The starting design was a nanobody of 115 residues, set against a loop-rich face of the ATP-binding domain of the RNA helicase CrhR from Synechocystis sp.

Target sequence: IPLLLSGRDMLAQSQTGTGKTAAFALPLMDRIDPEGDLQALILTPTRELAQQVAEAMKDFSHERRLFILNVYGGQSIERQIRSLERGVQIVVGTPGRVIDLIDRKKLKLETIQWVVLDEADEMLSMGFIDDVKTILRKTPPTRQTACFSATMPREIKELVNQFLNDPALV

Starting nanobody: EVQLVESGGGLVQTGDSLRLSCAASGSSSSISAAAWFRQAPGKQRELVARVTRDGGTAYADFAKVRFTISRDTAKQTVYLQMSSLRPEDTAVYYCAVTSPLGSYWGQGTQVTVSS

Predicted structure:
Amino acid sequence: IPLLLSGRDMLAQSQTGTGKTAAFALPLMDRIDPEGDLQALILTPTRELAQQVAEAMKDFSHERRLFILNVYGGQSIERQIRSLERGVQIVVGTPGRVIDLIDRKKLKLETIQWVVLDEADEMLSMGFIDDVKTILRKTPPTRQTACFSATMPREIKELVNQFLNDPALV
Amino acid sequence: EVQLVESGGGLVQTGDSLRLSCAASGSSSSISAAAWFRQAPGKQRELVARVTRDGGTAYADFAKVRFTISRDTAKQTVYLQMSSLRPEDTAVYYCAVTSPLGSYWGQGTQVTVSS
């Protein structure tokens, strides 16, 4: 919570799981304007983790009148597009489907203020790191970014160096 | 649509100070977050400083001691106070802002620091 308020990017090296990401995401939801467009993007390596993260946020999002959309492969893209057209403040998803929606001009990241990379080392191991970089390049330069990773292989360190700015180490 | 106008650049001597301003105009958006970037000839654009919606700040290593970003929400203006300027600070400086309705870039202002 204090690191979120500082405005600094964050790199957290610990065992992965929805508990750490949800603990960060819940205070983030207090700061999201329910009348605004898309403001937060959470990337996860798998559909299952995206579902877990969104479920952990569910009661709090209802209280704040915030709409959370899961976007991942293996589900109807048309349903996701309709949900985006109705307006959401938070997207939780996998890199491949996020890119697909961007390419179709249905997901626009220009209003994003916060990005969370959950299990970044796992996204690397599944071959998503180039997709993650592509997504980050489409987000505003003013964004605050948090990266959660259990391990710090060279490719994750390079991602952090390229896309996070003087991050706080947790 | 929001328009951004940067000002305050120019030619100065090593050791001088400058204050860059970035004024947002347009009736529909307030500044939520802002940043300054710079691009020197032949180099990639790099972050100088950022201020978030809640007022938190982040700085590039070269800027941490010498530069200060600030925001005046009443005037819809973002500032970069630069002190102890050096020739390597010579670059075009760009303002970027994000509002609930979108992201916007300024056209840039030239800062040239002579020895």
């Amino acid at each position: 919570i204090p690191l979120l308020l500082s405005g600094r990017d964050m790199l957290a090296q610990s065992q992965t799981g929805t508990g750490k990401t949800a603990a960060f995401a819940l205070p983030l939801m207090d700061r999201i304007d329910p009348e605004g467009d898309l403001q937060a993007l959470i990337l996860t390596p798998t559909r299952e983790l995206a579902q877990q993260v969104a479920e952990a946020m569910k009661d709090f999002s209802h209280e704040r009148r915030l709409f959370i959309l899961n976007v991942y492969g293996g589900q109807s893209i048309e349903r996701q597009i309709r949900s985006l057209e109705r307006g959401v403040q938070i997207v939780v998803g996998t890199p491949g489907r996020v890119i697909d929606l961007i390419d179709r001009k249905k997901l626009k990241l220009e209003t994003i203020q916060w990005v969370v990379l959950d299990e970044a080392d796992e996204m690397l191991s599944m071959g998503f790191i180039d997709d993650v970089k592509t997504i980050l390049r489409k987000t505003p330069p003013t964004r605050q970014t948090a990266c959660f990773s259990a391990t710090m292989p060279r490719e994750i360190k390079e991602l952090v160096n390229q896309f996070l700015n003087d991050p706080a180490l947790v | 649509e929001v328009q951004l106008v940067e000002s305050g650049g120019g030619l100065v001597q090593t050791g001088d100070s400058l204050r860059l301003s970035c004024a947002a105009s347009g009736s529909s958006s307030s500044i939520s977050a802002a940043a300054w970037f710079r691009q020197a000839p032949g180099k990639q654009r790099e972050l100088v400083a950022r201020v978030t919606r809640d007022g938190g700040t982040a700085y590039a290593d070269f800027a941490k001691v010498r530069f200060t970003i600030s925001r005046d929400t009443a005037k819809q203006t973002v500032y970069l106070q630069m002190s102890s300027l050096r020739p390597e600070d010579t670059a075009v400086y760009y303002c970027a802002v994000t509002s609930p309705l979108g992201s916007y870039w300024g056209q840039g202002t030239q800062v040239t620091v002579s020895s």

All structures and binding effects described here were computed, not measured. Residues are numbered sequentially along each chain, without an antibody numbering scheme.

In the nanobody's CDR2, Arg50 formed a salt bridge with target Asp9 and hydrogen bonded to the backbone of target Gly7 and Arg143, while Asp54 paired with target Arg31. In CDR3, Thr98 hydrogen bonded to target Thr142, and Ser103 met target Glu110 and Pro140. From the framework, Phe37 and Trp105 lay against target Pro141, and Leu47 against target Asn165. This design was the first reference, and any variant that improved on the reference replaced it.

## Variant 1: position 56

Changing glycine 56 to threonine in CDR2 was predicted to boost binding greatly. Glycine had only grazed target Leu5, Ser6 and Gly7, and threonine added just a light touch on target Arg31. The neighbours changed more: binder Thr52 gained a hydrogen bond to target Arg31, Arg53 gained one to target Gln39, and Arg50 settled against target Gln144, although some earlier polar contacts were lost. The less flexible threonine may have reseated the loop. This variant became the reference.

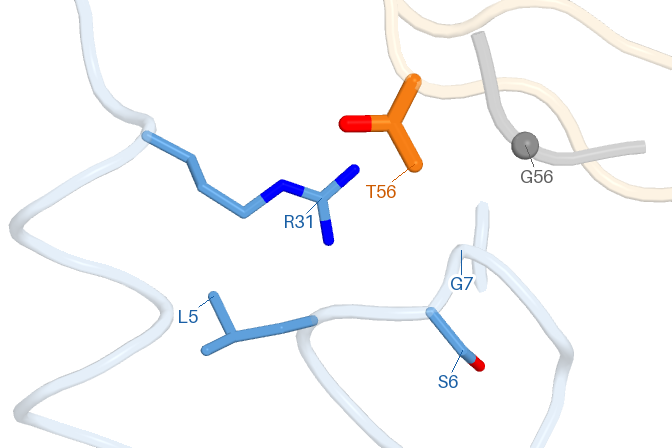
Glycine 56 to threonine, with the old residue in gray, the new in orange, and target Leu5, Ser6, Gly7 and Arg31 in blue. Each close-up shows one of several predicted models, with close polar atoms joined by dashes; the text goes by what most predictions agree on, which may be fewer bonds.

## Variant 2: position 32

The substitution of serine 32 to phenylalanine in CDR1 made the modelled interaction stronger. Serine had no lasting contact, whereas the ring rested on target Thr111 and Gln113. Polar side chains like these still offer carbon surface, and covering it probably supplied the gain. Phe32 was carried forward.

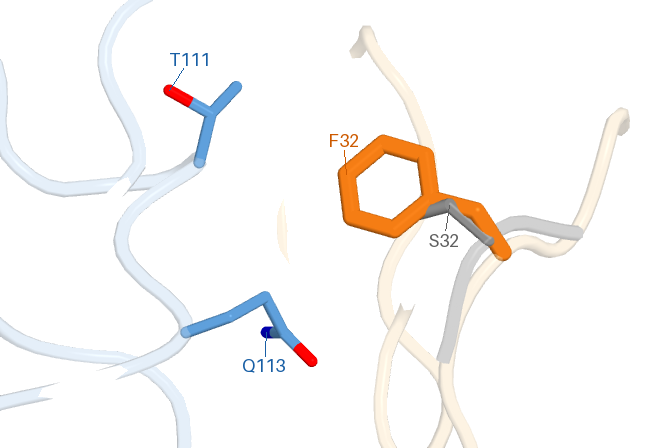
Serine 32 to phenylalanine, beside target Thr111 and Gln113.

## Variant 3: position 102

Predicted binding was reduced on changing glycine 102 to arginine in CDR3. Arginine lay against target Glu110, which glycine had only brushed, but binder Phe32 lost its packing and Arg53 lost a salt bridge with target Asp37. The local gain apparently cost more elsewhere, and the reference was kept.

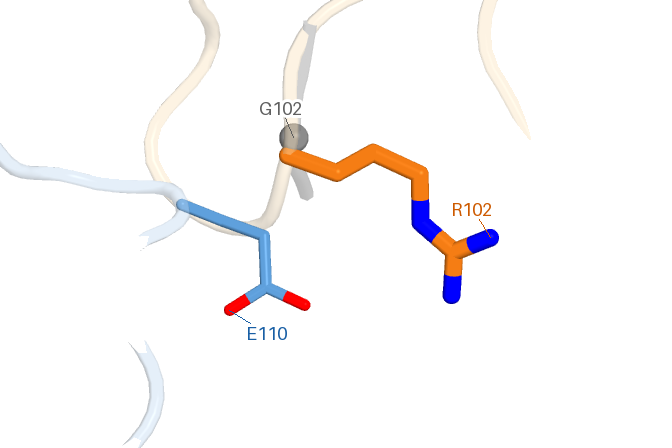
Glycine 102 to arginine, beside target Glu110.

## Variant 4: positions 58 and 102

Alanine 58 to leucine, together with glycine 102 to tyrosine, gave a far poorer predicted binder. Ala58 in CDR2 had fitted against target Gly7 and Arg8, and Gly102 had lain near target Glu110. The variant could not be placed reliably on the target, so crowding by either larger side chain remained only a possibility.

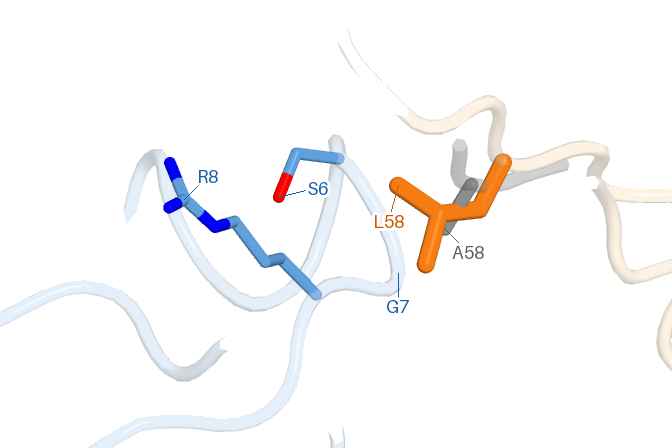
Alanine 58 to leucine, with target Ser6, Gly7 and Arg8.

## Variant 5: positions 32 and 54

Combining phenylalanine 32 to tyrosine with aspartate 54 to glutamate was expected to hurt badly. Tyrosine left target Thr111 and Gln113 and merely grazed target Asp37. Glutamate still touched target Arg31, but without aspartate's salt bridge or its packing against target Trp114. An added hydroxyl and an added methylene look conservative, yet both sites lost contacts, and their shares of the damage could not be separated.

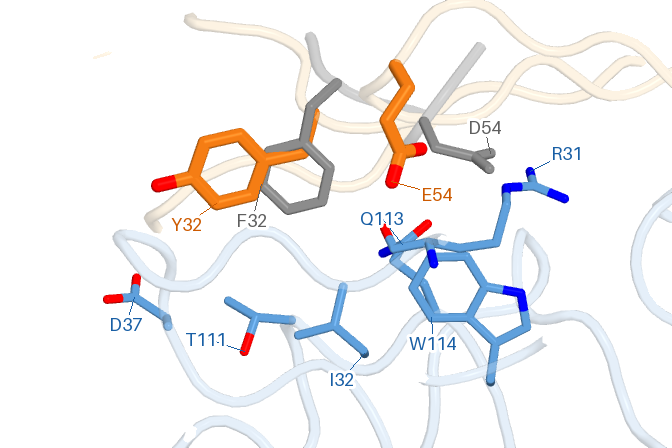
Aspartate 54 to glutamate and phenylalanine 32 to tyrosine, with target residues including Arg31, Asp37, Thr111, Gln113 and Trp114.

## Variant 6: positions 57 and 100

With threonine 57 to serine in CDR2 and proline 100 to asparagine in CDR3, predicted binding was improved. Before and after, position 57 only skimmed target Ser6 and position 100 only skimmed target Thr111. Binder Arg53 moved its salt bridge from target Asp37 to Asp33. These contacts did not clearly explain the gain or assign it to either substitution. Both entered the reference.

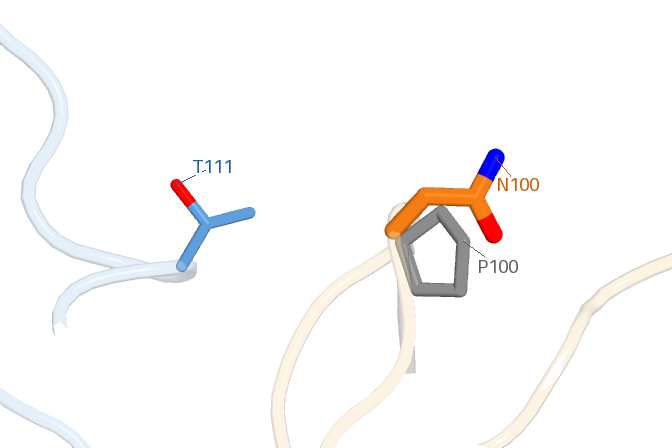
Proline 100 to asparagine, beside target Thr111.

## Variant 7: positions 54 and 103

The modelled interaction became much weaker with aspartate 54 to glycine and serine 103 to aspartate. No dependable arrangement of the complex emerged. Glycine removed the side chain that had engaged target Arg31 and Trp114, while the new aspartate put a charge where serine had met target Pro140, near the acidic target Glu110. Either could have been responsible.

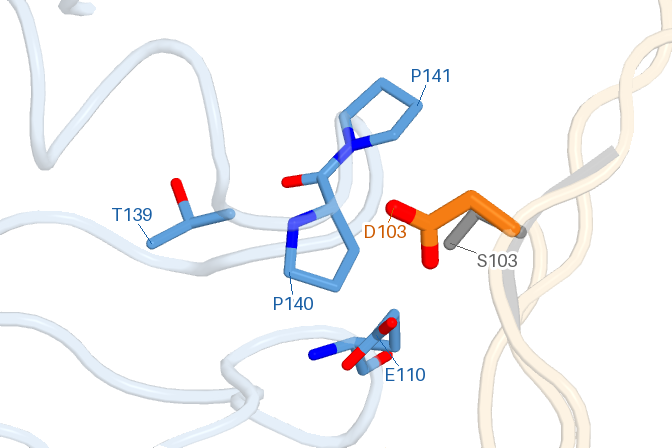
Serine 103 to aspartate, with target Glu110, Thr139, Pro140 and Pro141.

## Variant 8: position 56

Trimming threonine 56 to serine was predicted to diminish binding. Serine kept faint contact with target Leu5 and Arg31 but no longer reached target Ser6 and Gly7. As threonine had also outperformed glycine, its branched shape seemed to contribute something that a hydroxyl alone could not.

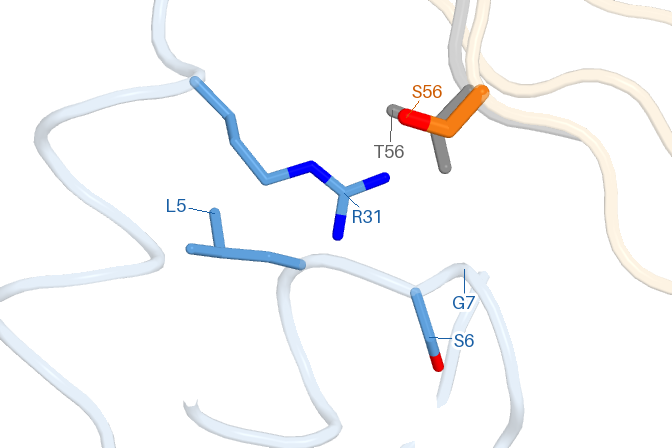
Threonine 56 to serine, with target Leu5, Ser6, Gly7 and Arg31.

## Variant 9: positions 102 and 103

Glycine 102 to histidine, paired with serine 103 to glycine, sharply reduced predicted binding. The reference had brushed target Glu110 and rested on target Pro140 here, but the variant's placement was too uncertain to read. Every variant replacing Gly102 had fared worse, suggesting a need for its small size or backbone freedom, although only arginine was tested alone.

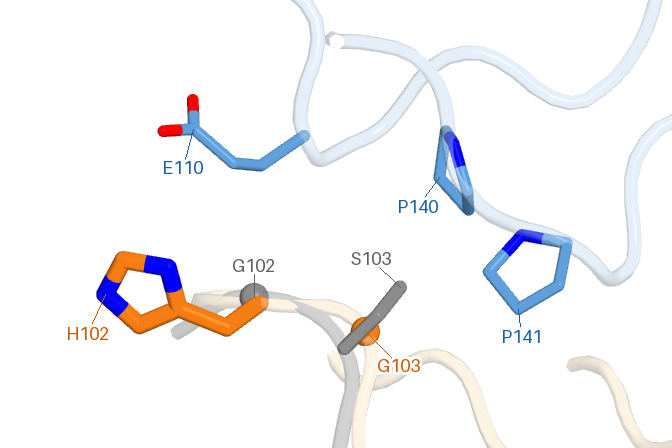
Serine 103 to glycine and glycine 102 to histidine, with target Glu110, Pro140 and Pro141.

## Variant 10: positions 35 and 99

Changing alanine 35 to glycine and serine 99 to valine produced a much poorer predicted binder. Position 35 in CDR1 still grazed target Thr142, and position 99 in CDR3 grazed target Glu110 as well as Thr111. Such marginal contacts explained neither the loss nor which substitution caused it.

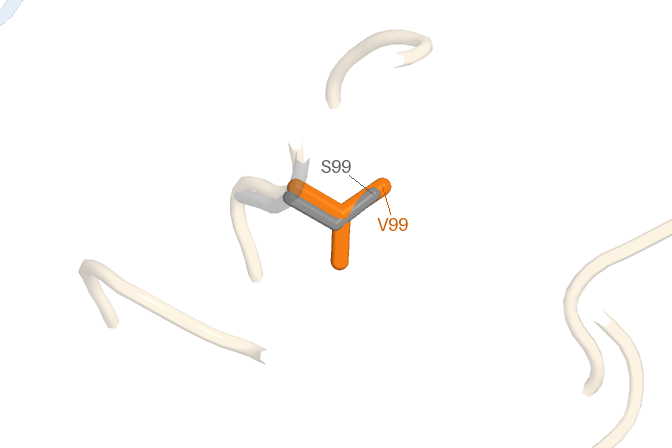
Serine 99 to valine, with no target residue close enough to be drawn.

## Variant 11: position 52

Enlarging threonine 52 to tyrosine in CDR2 was expected to hurt severely. Threonine had hydrogen bonded to target Arg31. Tyrosine instead leaned on that residue and bonded to the backbone of target Thr142 and Gln144, while binder Arg50 lost its packing against target Arg143 and Gln144, and Arg53 against target Gln39. The large ring probably made its bonds at its neighbours' expense.

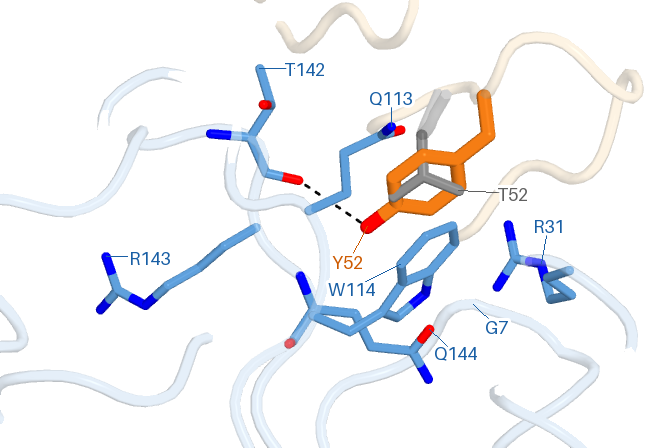
Threonine 52 to tyrosine, with target residues including Arg31, Thr142, Arg143 and Gln144.

## Variant 12: position 32

Returning phenylalanine 32 to serine weakened the modelled interaction. The ring's contact with target Thr111 and Gln113 vanished, and a regained hydrogen bond from binder Ser103 to the backbone of target Glu110 did not compensate. This mirrored variant 2.

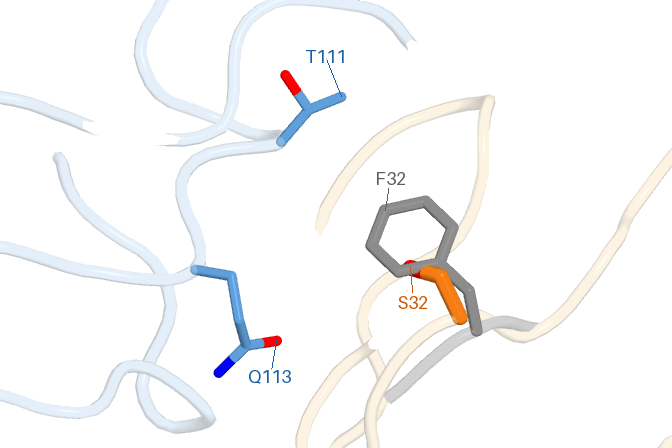
Phenylalanine 32 to serine, beside target Thr111 and Gln113.

## Variant 13: position 32

Taking phenylalanine 32 to glycine was predicted to diminish binding greatly. The same packing disappeared, and binder Asp54 also came away from target Trp114. Glycine may have loosened CDR1 besides removing the ring, which would account for a larger loss than with serine.

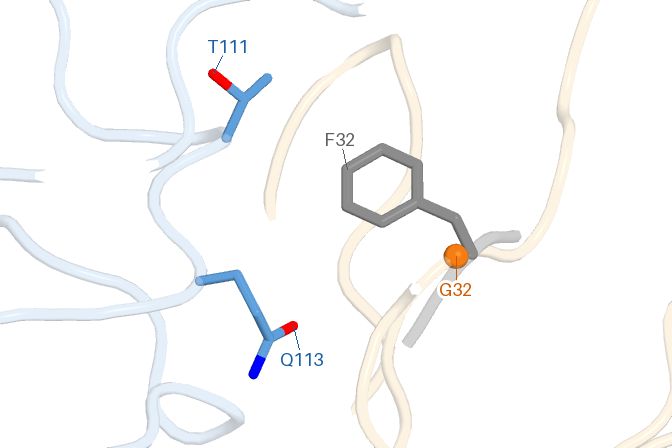
Phenylalanine 32 to glycine, beside target Thr111 and Gln113.

## Variant 14: position 34

After the substitution of alanine 34 to serine in CDR1, predicted binding fell steeply. Both residues made only slight contact with target Thr142. However, binder Arg50 lost its packing against target Arg143, and Arg53 lost both its packing against target Gln39 and its backbone hydrogen bond to target Gln113. The hydroxyl may have disturbed CDR2 indirectly.

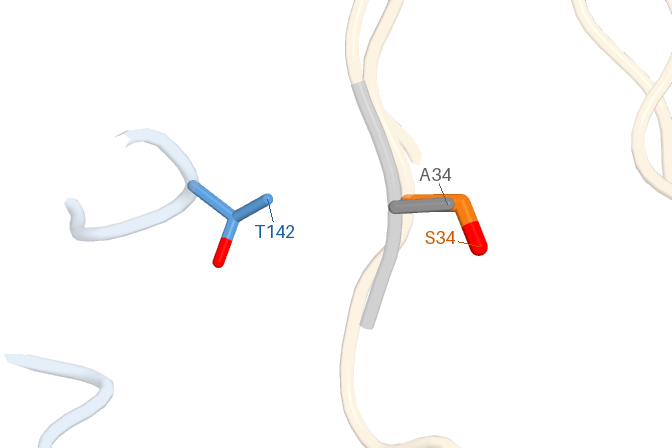
Alanine 34 to serine, beside target Thr142.

## Variant 15: position 57

Changing serine 57 to arginine left predicted binding essentially unchanged. Each side chain scarcely reached target Ser6, so this position seemed to lie at the rim, with room for a long, charged residue. The reference kept serine.

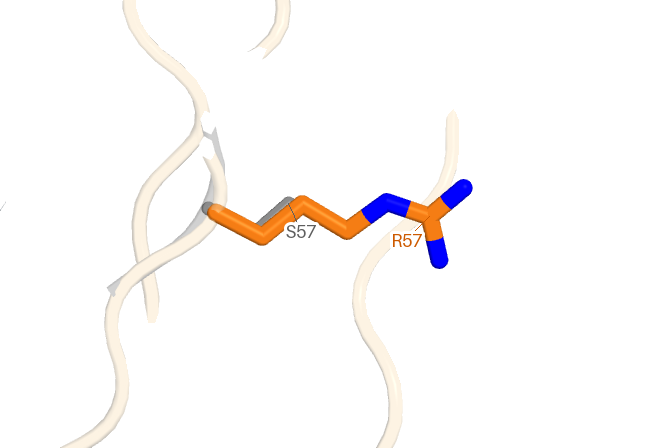
Serine 57 to arginine, with no target residue near enough to be shown.

## Variant 16: position 53

Reversing a charge, arginine 53 to glutamate, made the modelled interaction far weaker. Arginine had formed a salt bridge with target Asp33 and lain along target Gln39 and Gln113. Glutamate lost those contacts and brought a negative charge close to Asp33, while binder Arg50 and Asp54 each lost some packing. Exchanging attraction for repulsion was the likely cause.

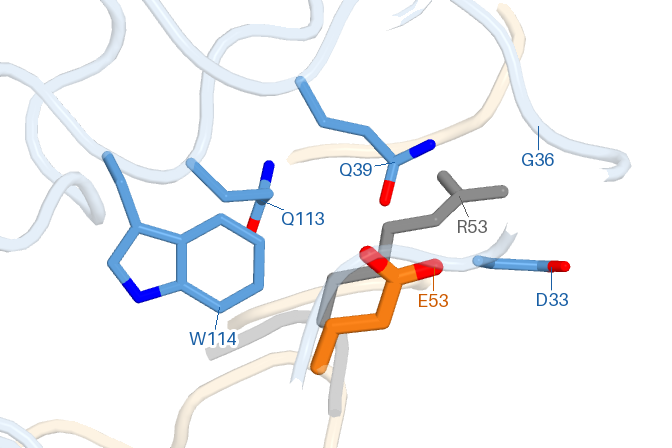
Arginine 53 to glutamate, with target Asp33, Gly36, Gln39, Gln113 and Trp114.

## The final design and the target's preferences

Variant 6 was the best design overall and a far better predicted binder than the start, with a confidently modelled interface. It carried serine 32 to phenylalanine, glycine 56 to threonine, threonine 57 to serine and proline 100 to asparagine.

Final nanobody: EVQLVESGGGLVQTGDSLRLSCAASGSSSSIFAAAWFRQAPGKQRELVARVTRDGTSAYADFAKVRFTISRDTAKQTVYLQMSSLRPEDTAVYYCAVTSNLGSYWGQGTQVTVSS

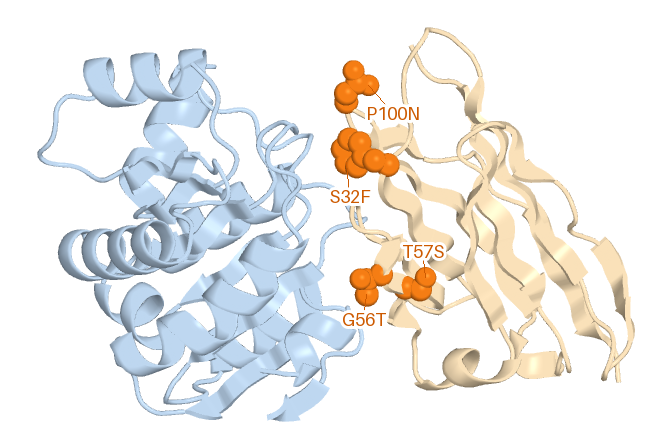
The whole final complex, with the target in pale blue, the binder in pale orange and the side chains that differ from the start as orange spheres.

The predictions favored a CDR2 whose charges complemented the target's: Arg50 facing target Asp9, Arg53 facing target Asp33, and Asp54 facing target Arg31. Compact threonines suited positions 52 and 56, and phenylalanine at 32 covered target Thr111 and Gln113. Binder Phe37, Thr98, Ser103 and Trp105 held the target stretch from Pro140 to Thr142, although these, like Arg50, were never varied alone. Position 57 was tolerant.

The predictions disfavored a negative charge at 53, a bulky ring at 52, a small residue at 32, serine at 34 or 56, and arginine at 102. Paired substitutions suggested, less firmly, keeping Ala35, Asp54, Ala58, Ser99 and Ser103. A new contact was not expected to help when it came at the cost of the packing around the binder's Phe32 or its CDR2 arginines.